# Nanobody variants against a Fibrobacter nitroreductase domain-containing protein

A lysine on a helix, its long hydrocarbon stem tipped with a positive charge, stood out among the leucines and valines of the site. The target was a nitroreductase domain-containing protein from Fibrobacter, and the binder was a nanobody (VHH). All structures and outcomes described here were computed, and none was measured in an experiment.

Target sequence: MKLKTFLALALACCTFAFATAKPELAKTIKFDAPPKALKTDVMDALQNRKSAQGFTEKVVSYKEIGNILWAANGINRPETGHRTAPSALNKQDVDLYVFTTQAAYKYDPKAHAMNLVVEGDNRALFTERMKTPVIILLVSDVSKFTRGDAESQKMTGAMDAGIVSENISIYCAGAKIDTRVRASMDKTGLQKLLGLNEKQIPMLNHAVGYEK

Starting nanobody: EVQLLESGGGEVQPGGSLRLSCAASGFTLEFNFVSWYRQAPGKQREWVSTILVADGTDYAESVKGRFTISRDNAKNTLYLQMSSLRAEDTAVYYCAKPEKNTSYGEKKASDMAYWGQGTLVTVKP

Modelled complex:
């Protein structure tokens, strides 16, 4: 029986005749479509939203990660490519990276999937460890802006990242997932790790998990 | 099992060029950091260059502009193109991989978990 690498739980790998190697991580993890509704409404989510103070090691499933990524900055208008988050002049400058114990991934909104970028547990770059199972990094590619000087483009990117970040916070509150947004991180180290240039700017990160 | 196998060393005149290869197995080079180190006679291993993801590169100051690190992901092979070689470049060259990619930042040989056997480069006086 063969397991499909991108669906078969990414953790399983069947090798050919000599299956003695470590399982390879799937290059792509495709997500199921987001749910049509949660049991909570938006007012309940707003009432319950809070910044988590710590996390257990309880696993955040790939299904939950996919739902969070869609809520953050997924495509909700397939015919036009518009996103759940607005952005300046619809430049869609904010990219999402997911850090797990196994690897860092980049969200692909068109495929509703995440693609492997670098293997290993790289969460130490977020400077303060809360034993967080998942960290979502928000990177603005300010090269997409055609107006303003470099400083104003960085500010615009930060505002766009803030909008995406609040979608994460509200969705997580509604879905009963705990999160905390932070700006503190090793920005230069993250750019080197992920192969980013100086115009791809780490703006915010979300610790995601469960307090209990 | 992670394995690294260097090749391409040899003797060269000052100002000459060599290309080293490092065949990697047991991991996917495309998604990991791998470095070149070198060890001159009587000296400690020193960091030379690192390949990062998305073709990012980093070099020791002593080799910038003369050495180029690259890779072929289809062959899972790392390269070091050396040019304008000098007597002080004489060393055994190793490829190495850390246990965690974030350990690359300190550029210490003690942070490397996996080493090849090395390939000797001799630049004639």
């Amino acid at each position: 029986m063969k397991l499909k690498t991108f669906l078969a739980l990414a953790l399983a790998c069947c090798t050919f005749a000599f299956a003695t190697a470590k399982p390879e991580l799937a290059k792509t993890i495709k997500f199921d479509a987001p749910p049509k509704a949660l049991k909570t409404d938006v007012m309940d989510a707003l009432q319950n939203r809070k910044s988590a103070q710590g996390f257990t090691e309880k696993v955040v499933s790939y299904k939950e990660i996919g739902n969070i990524l869609w809520a953050a900055n997924g495509i909700n208008r397939p015919e036009t490519g518009h996103r759940t988050a607005p952005s300046a002049l619809n430049k869609q400058d904010v990219d999402l990276y997911v850090f797990t114990t196994q690897a860092a991934y980049k969200y692909d909104p068109k495929a509703h999937a995440m693609n492997l970028v670098v293997e290993g547990d790289n969460r130490a770059l977020f400077t303060e460890r809360m034993k967080t199972p998942v960290i979502i990094l928000l990177v603005s590619d300010v090269s997409k802006f055609t107006r303003g000087d470099a400083e104003s483009q960085k500010m615009t990117g930060a505002m766009d990242a803030g909008i995406v970040s609040e979608n994460i916070s509200i969705y997580c509150a509604g879905a009963k997932i705990d999160t905390r947004v932070r700006a503190s991180m090793d920005k230069t180290g993250l750019q080197k790790l992920l192969g980013l240039n100086e115009k791809q700017i780490p703006m915010l990160n979300h610790a995601v998990g469960y307090e209990k | 099992e992670v394995q690294l196998l260097e090749s391409g060393g040899g003797e060269v005149q000052p100002g000459g060029s060599l290309r080293l290869s490092c065949a990697a197995s047991g991991f996917t080079l495309e998604f990991n950091f791998v470095s070149w180190y070198r060890q001159a006679p009587g000296k400690q291993r020193e960091w030379v260059s690192t390949i990062l993801v998305a073709d990012g590169t980093d070099y020791a100051e002593s080799v910038k502009g003369r050495f180029t690190i690259s890779r072929d992901n289809a062959k899972n092979t790392l390269y070091l193109q050396m040019s304008s070689l000098r007597a002080e470049d004489t060393a055994v060259y190793y490829c190495a991989k850390p246990e965690k990619n974030t350990s690359y930042g300190e550029k210490k040989a003690s942070d490397m978990a996996y080493w090849g056997q090395g390939t000797l480069v001799t630049v004639k006086p």

Residues were numbered sequentially along each chain, without an antibody numbering scheme. On the target, that lysine was K192, and it shared its helix with T188, G189, L193 and L194, flanked by the loop residues D186 and G195. The site also took in a strand running from L116 to E119, along with K27, N122 and L125. Each variant was made from, and compared with, the best design so far, called the template.

Variant 1. F33W, in CDR1, was predicted to be damaging. The phenylalanine had rested against L193 of the target helix, whereas the tryptophan variant could not be placed on the target with confidence. The larger ring may have been too bulky for the space beside that leucine. The starting design remained the template.

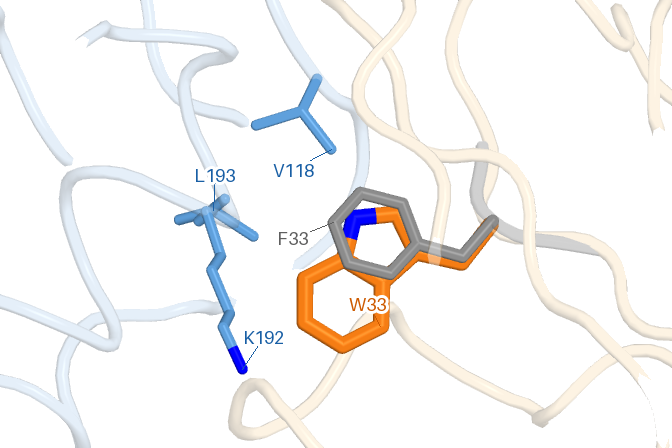
F33W laid onto the template's pose, with the old side chain in gray, the new one in orange and target residues V118, K192 and L193 in blue. The close-ups each come from a single predicted structure, whose polar contacts are dashed; the discussion ignores those that don't recur across predictions.

Variant 2. The calculation disfavored F31I, also in CDR1. Binder F31 had lain against target K27, L116, V117 and E119, while its backbone formed a hydrogen bond with the backbone of E119. No reliable binding mode emerged with isoleucine. Hydrophobicity alone was apparently insufficient, perhaps because a short, branched side chain could not cover the same surface as a flat ring.

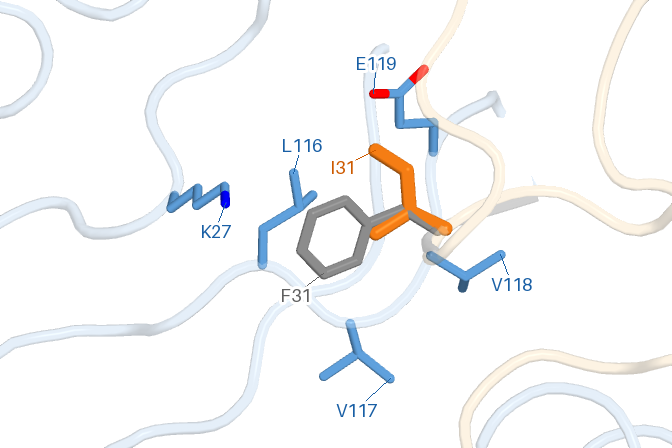
F31I superimposed on the template's pose, with target K27 and L116 to E119.

Variant 3. F31D was predicted to be damaging. The model again failed to settle on a complex, so there were no new contacts to compare with those of the ring. Aspartate would have brought a negative charge close to target E119 and to the nonpolar L116 and V117, probably a poor match for both. F31 was retained.

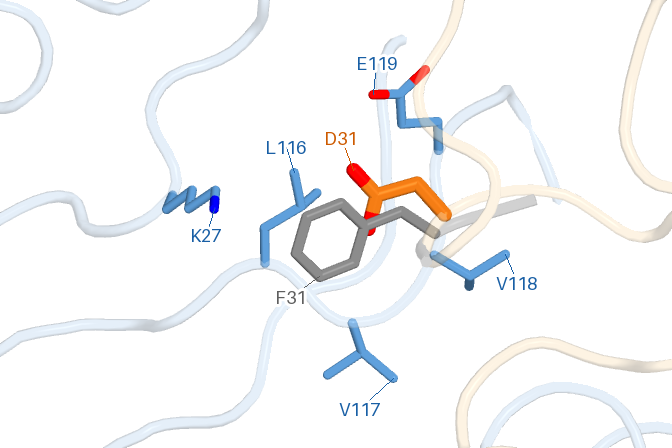
F31D laid onto the template's pose, beside target K27, L116, V117 and E119.

Variant 4. Y104D, in CDR3, was predicted to be tolerated, ranking about level with the template. The tyrosine had only grazed target K192, and the aspartate made no lasting contact. Elsewhere, binder F33 gained packing against target V118, while binder L52 packed against target K192 and binder D58 formed a salt bridge with it. These additions brought no clear net benefit, and the mutation was not carried forward.

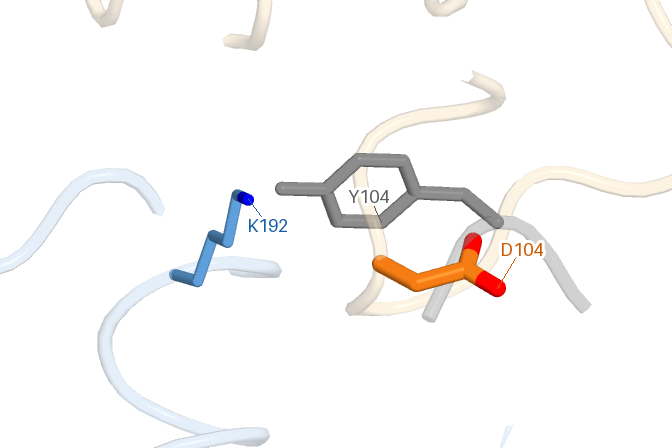
Y104D, shown with target K192.

Variant 5. N32R, in CDR1, was disfavored by the calculation. The asparagine had formed a hydrogen bond with target E119. Arginine could in principle pair with that glutamate, but the variant's position on the target was uncertain. The much longer side chain may have been hard to accommodate where a short one already reached its partner.

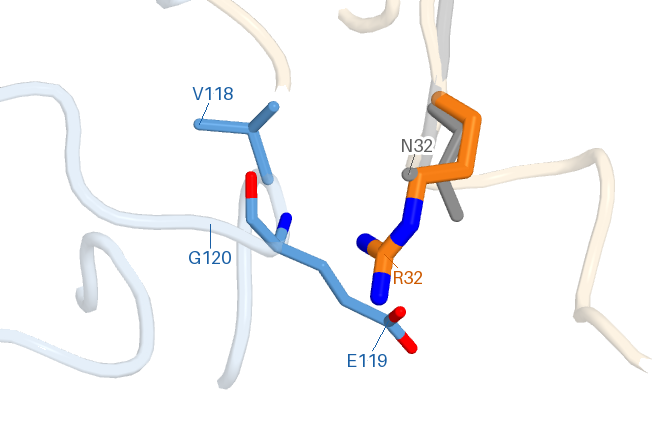
N32R overlaid on the template's pose, with target V118, E119 and G120.

Variant 6. In CDR2, V53F was predicted to be damaging. The valine had touched both the target strand, at V117 and V118, and the target helix, at L194. With phenylalanine there was no trustworthy model of the complex. A compact hydrophobic group seemed to suit this junction, which a ring would probably have crowded.

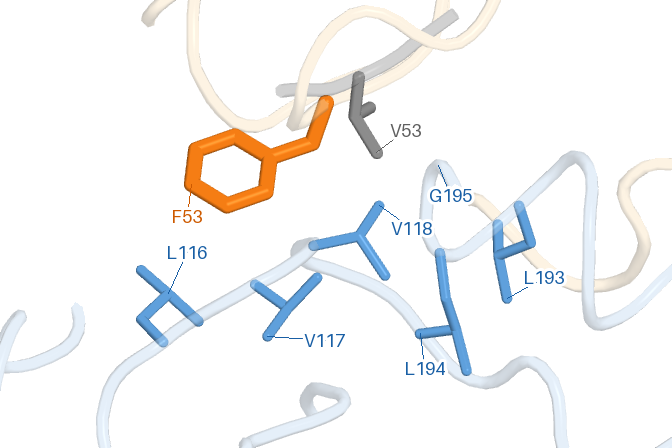
V53F, with target L116 to V118 and L193 to G195.

Variant 7. The calculation disfavored A54T, at the next position in CDR2. The alanine had sat against target G195, just past the helix, and the threonine variant found no dependable placement. Threonine branches immediately beside the backbone, which may have been awkward at such close range. The starting design was still the template.

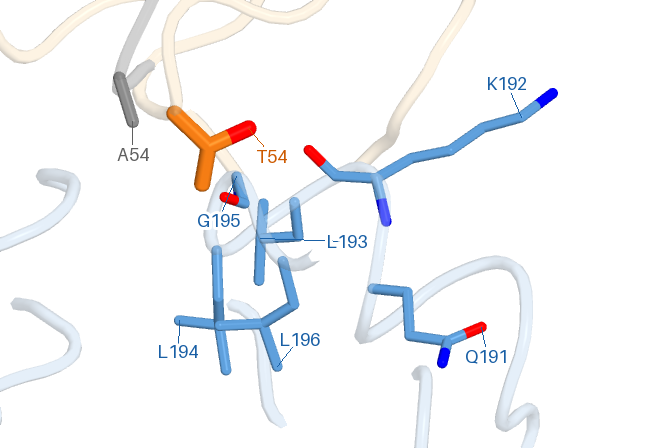
A54T laid onto the template's pose, with target Q191 to L196.

Variant 8. A54Q was predicted to be strongly advantageous and became the template. The alanine's contact with target G195 gave way to only glancing contacts between the glutamine and target V117 and L194, which did not explain so large a gain. Set beside threonine, the result suggested that shape mattered more than size here, since glutamine is flexible and unbranched near the backbone.

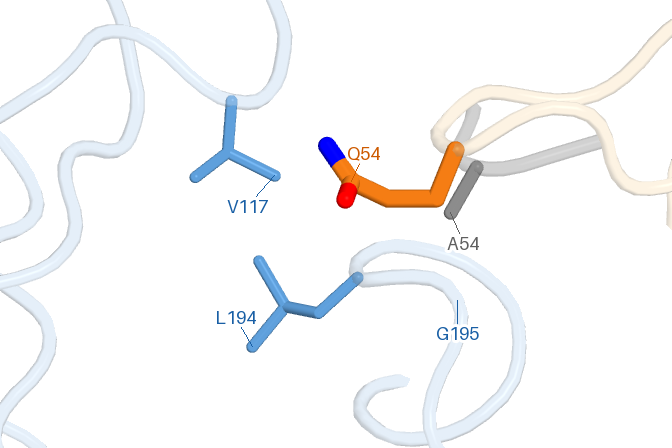
A54Q, shown with target V117, L194 and G195.

Variant 9. N32R, now made on the template carrying Q54, was again disfavored. This time the complex could be modelled, and the asparagine's hydrogen bond to target E119 was replaced by packing and a salt bridge with the same residue. Target K192 also gained packing from binder L52, a hydrogen bond from the backbone of binder S103 and a salt bridge from binder E106. The contacts did not account for the poorer ranking, although the cost of confining and desolvating an arginine may have contributed. N32 stayed.

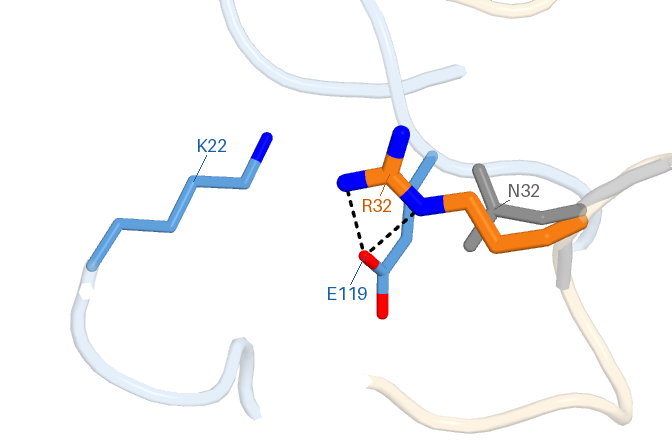
N32R, shown with target K22 and E119.

Variant 10. E106F, in CDR3, was favored by the calculation. The glutamate had held no persistent contact with the target, whereas the phenylalanine packed against target K192, plausibly using the lysine's hydrocarbon stem. Binder D58 gained a salt bridge with the same lysine. New hydrogen bonds joined the backbone of binder N101 to target N122, and binder S103 to the backbone of target G189. In exchange, target E119 lost its packing with binder F31 and its hydrogen bond with binder N32. The benefit may therefore have come from the wider rearrangement as well as from the ring itself. The template now carried A54Q+E106F.

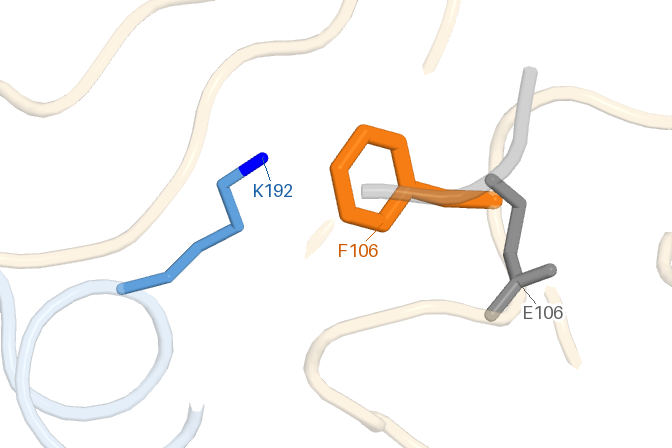
E106F beside target K192.

Variant 11. Y104I was predicted to be severely damaging. In this template, the CDR3 tyrosine was far more engaged than it had been at the start: it packed against target D186 and G189 and formed hydrogen bonds with D186 and the backbone of G189. Isoleucine, which is shorter and has no polar group, kept no stable contact. The tyrosine's larger role probably explained why a position that had once tolerated aspartate was now sensitive.

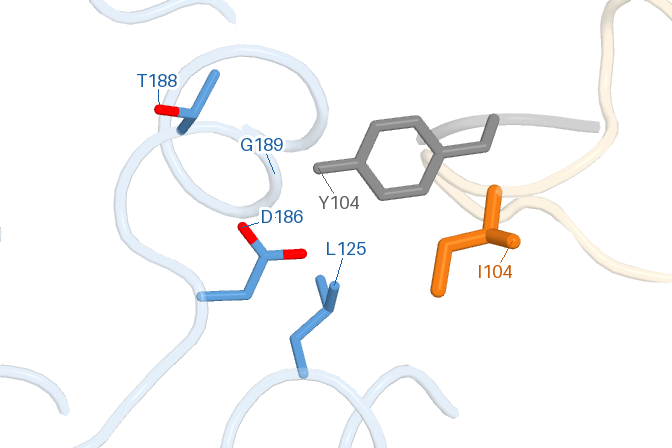
Y104I, with target L125, D186, T188 and G189.

Variant 12. The calculation strongly disfavored Y104V. Where the tyrosine had engaged target D186 and G189, the valine variant yielded no convincing arrangement of the two proteins. Like isoleucine, valine presumably lacked both the reach and the side-chain hydrogen bond donor needed at this end of the helix.

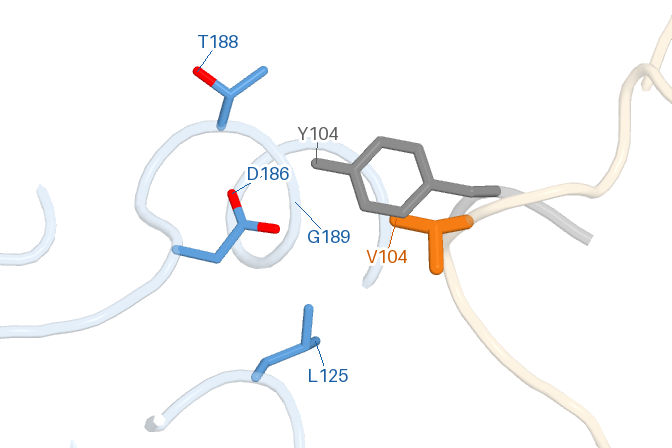
Y104V, drawn alongside target L125, D186, T188 and G189.

Variant 13. Y104W was disfavored, though less heavily than the two aliphatic replacements. Tryptophan kept a hydrogen bond to target D186 and packed against target T188 and G189, and binder F31 regained its packing with target E119. The hydrogen bond to the backbone of G189 and the packing against D186 were both absent. A large aromatic with a donor thus appeared to reproduce only part of the tyrosine's fit.

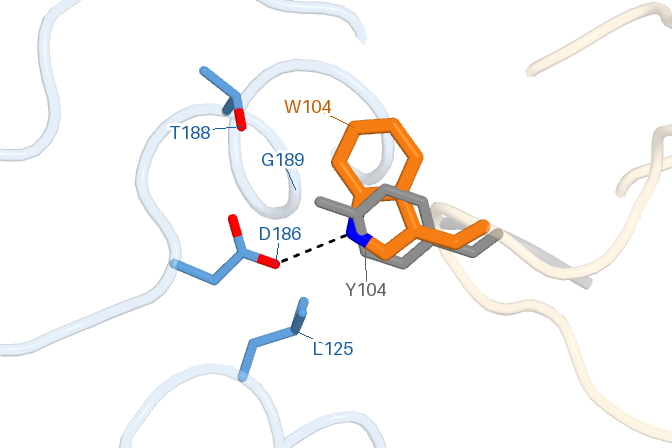
Y104W among target L125, D186, T188 and G189.

Variant 14. Y104T was predicted to be damaging. Threonine maintained none of the tyrosine's contacts, and the neighboring binder S103 lost its hydrogen bond to the backbone of target G189. A hydroxyl on so short a side chain probably could not reach the same partners. The contacts left it unclear why threonine fared less badly than isoleucine or valine. Y104 was retained.

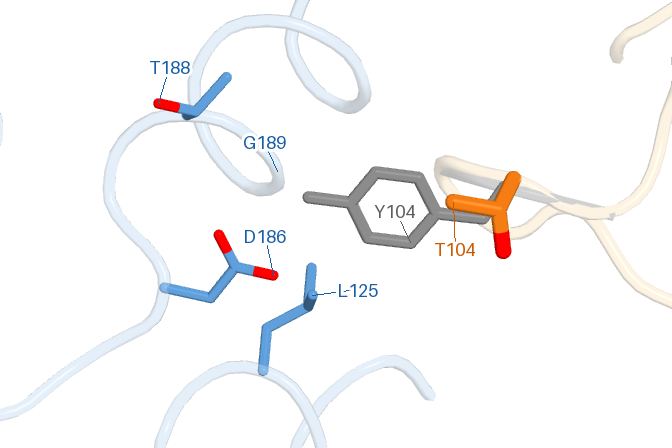
Y104T, shown with target L125, D186, T188 and G189.

Variant 15. The calculation favored S103P, in CDR3, and the mutation was kept. The serine had touched target G189 and formed a hydrogen bond with its backbone. Proline gave up that bond but packed against target L125, G189, K192 and L193. Its nonpolar ring likely suited this leucine-lined patch better than a hydroxyl did, and its restricted backbone may also have steadied the loop next to binder Y104.

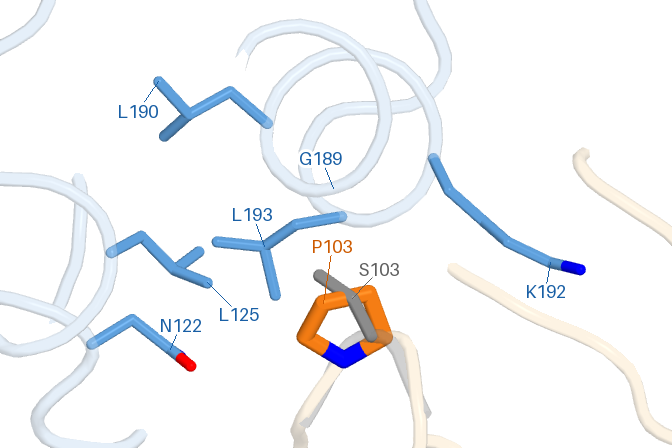
S103P, with target residues including L125, G189, K192 and L193.

The best design overall carried A54Q+E106F+S103P. It ranked far above the starting nanobody, and its interface was predicted with confidence.

Final nanobody: EVQLLESGGGEVQPGGSLRLSCAASGFTLEFNFVSWYRQAPGKQREWVSTILVQDGTDYAESVKGRFTISRDNAKNTLYLQMSSLRAEDTAVYYCAKPEKNTPYGFKKASDMAYWGQGTLVTVKP

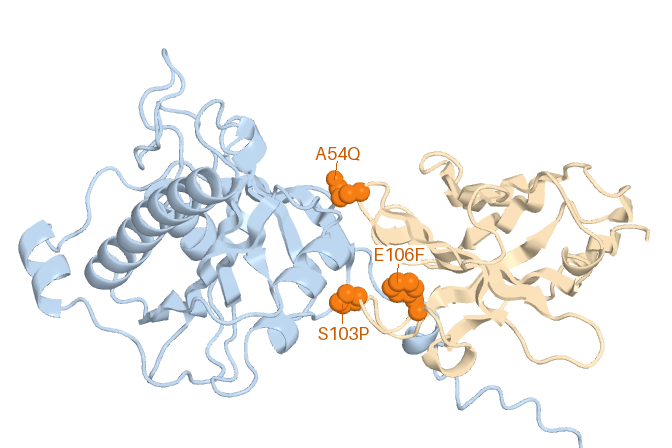
The whole final complex, with the target in pale blue, the binder in pale orange and the side chains changed by A54Q+E106F+S103P as orange spheres.

Along the target strand, the predictions favored a phenylalanine at binder position 31, covering target K27, L116 and V117 and pairing with the backbone of E119. They also favored asparagine over arginine at binder position 32. Binder N101, which was never varied, added packing with target V118 and hydrogen bonds to E119 and N122. Toward the helix, the preferred binder residues were F33 against target L193, a compact V53 between strand and helix, and a flexible Q54 beside target L194.

On the helix itself, the predictions favored proline at binder position 103 for nonpolar packing, and tyrosine at 104 for reaching target D186 and the backbone of G189. Target K192 was best served as both a surface and a charge, with binder L52, P103 and F106 packed around it and D58 supplying a salt bridge, although binder K107 left a like charge nearby. The binder changes to avoid, according to the calculation, were extra bulk at 33 or 53, isoleucine or aspartate at 31, arginine at 32, threonine at 54, and replacement of Y104 once it had engaged the target.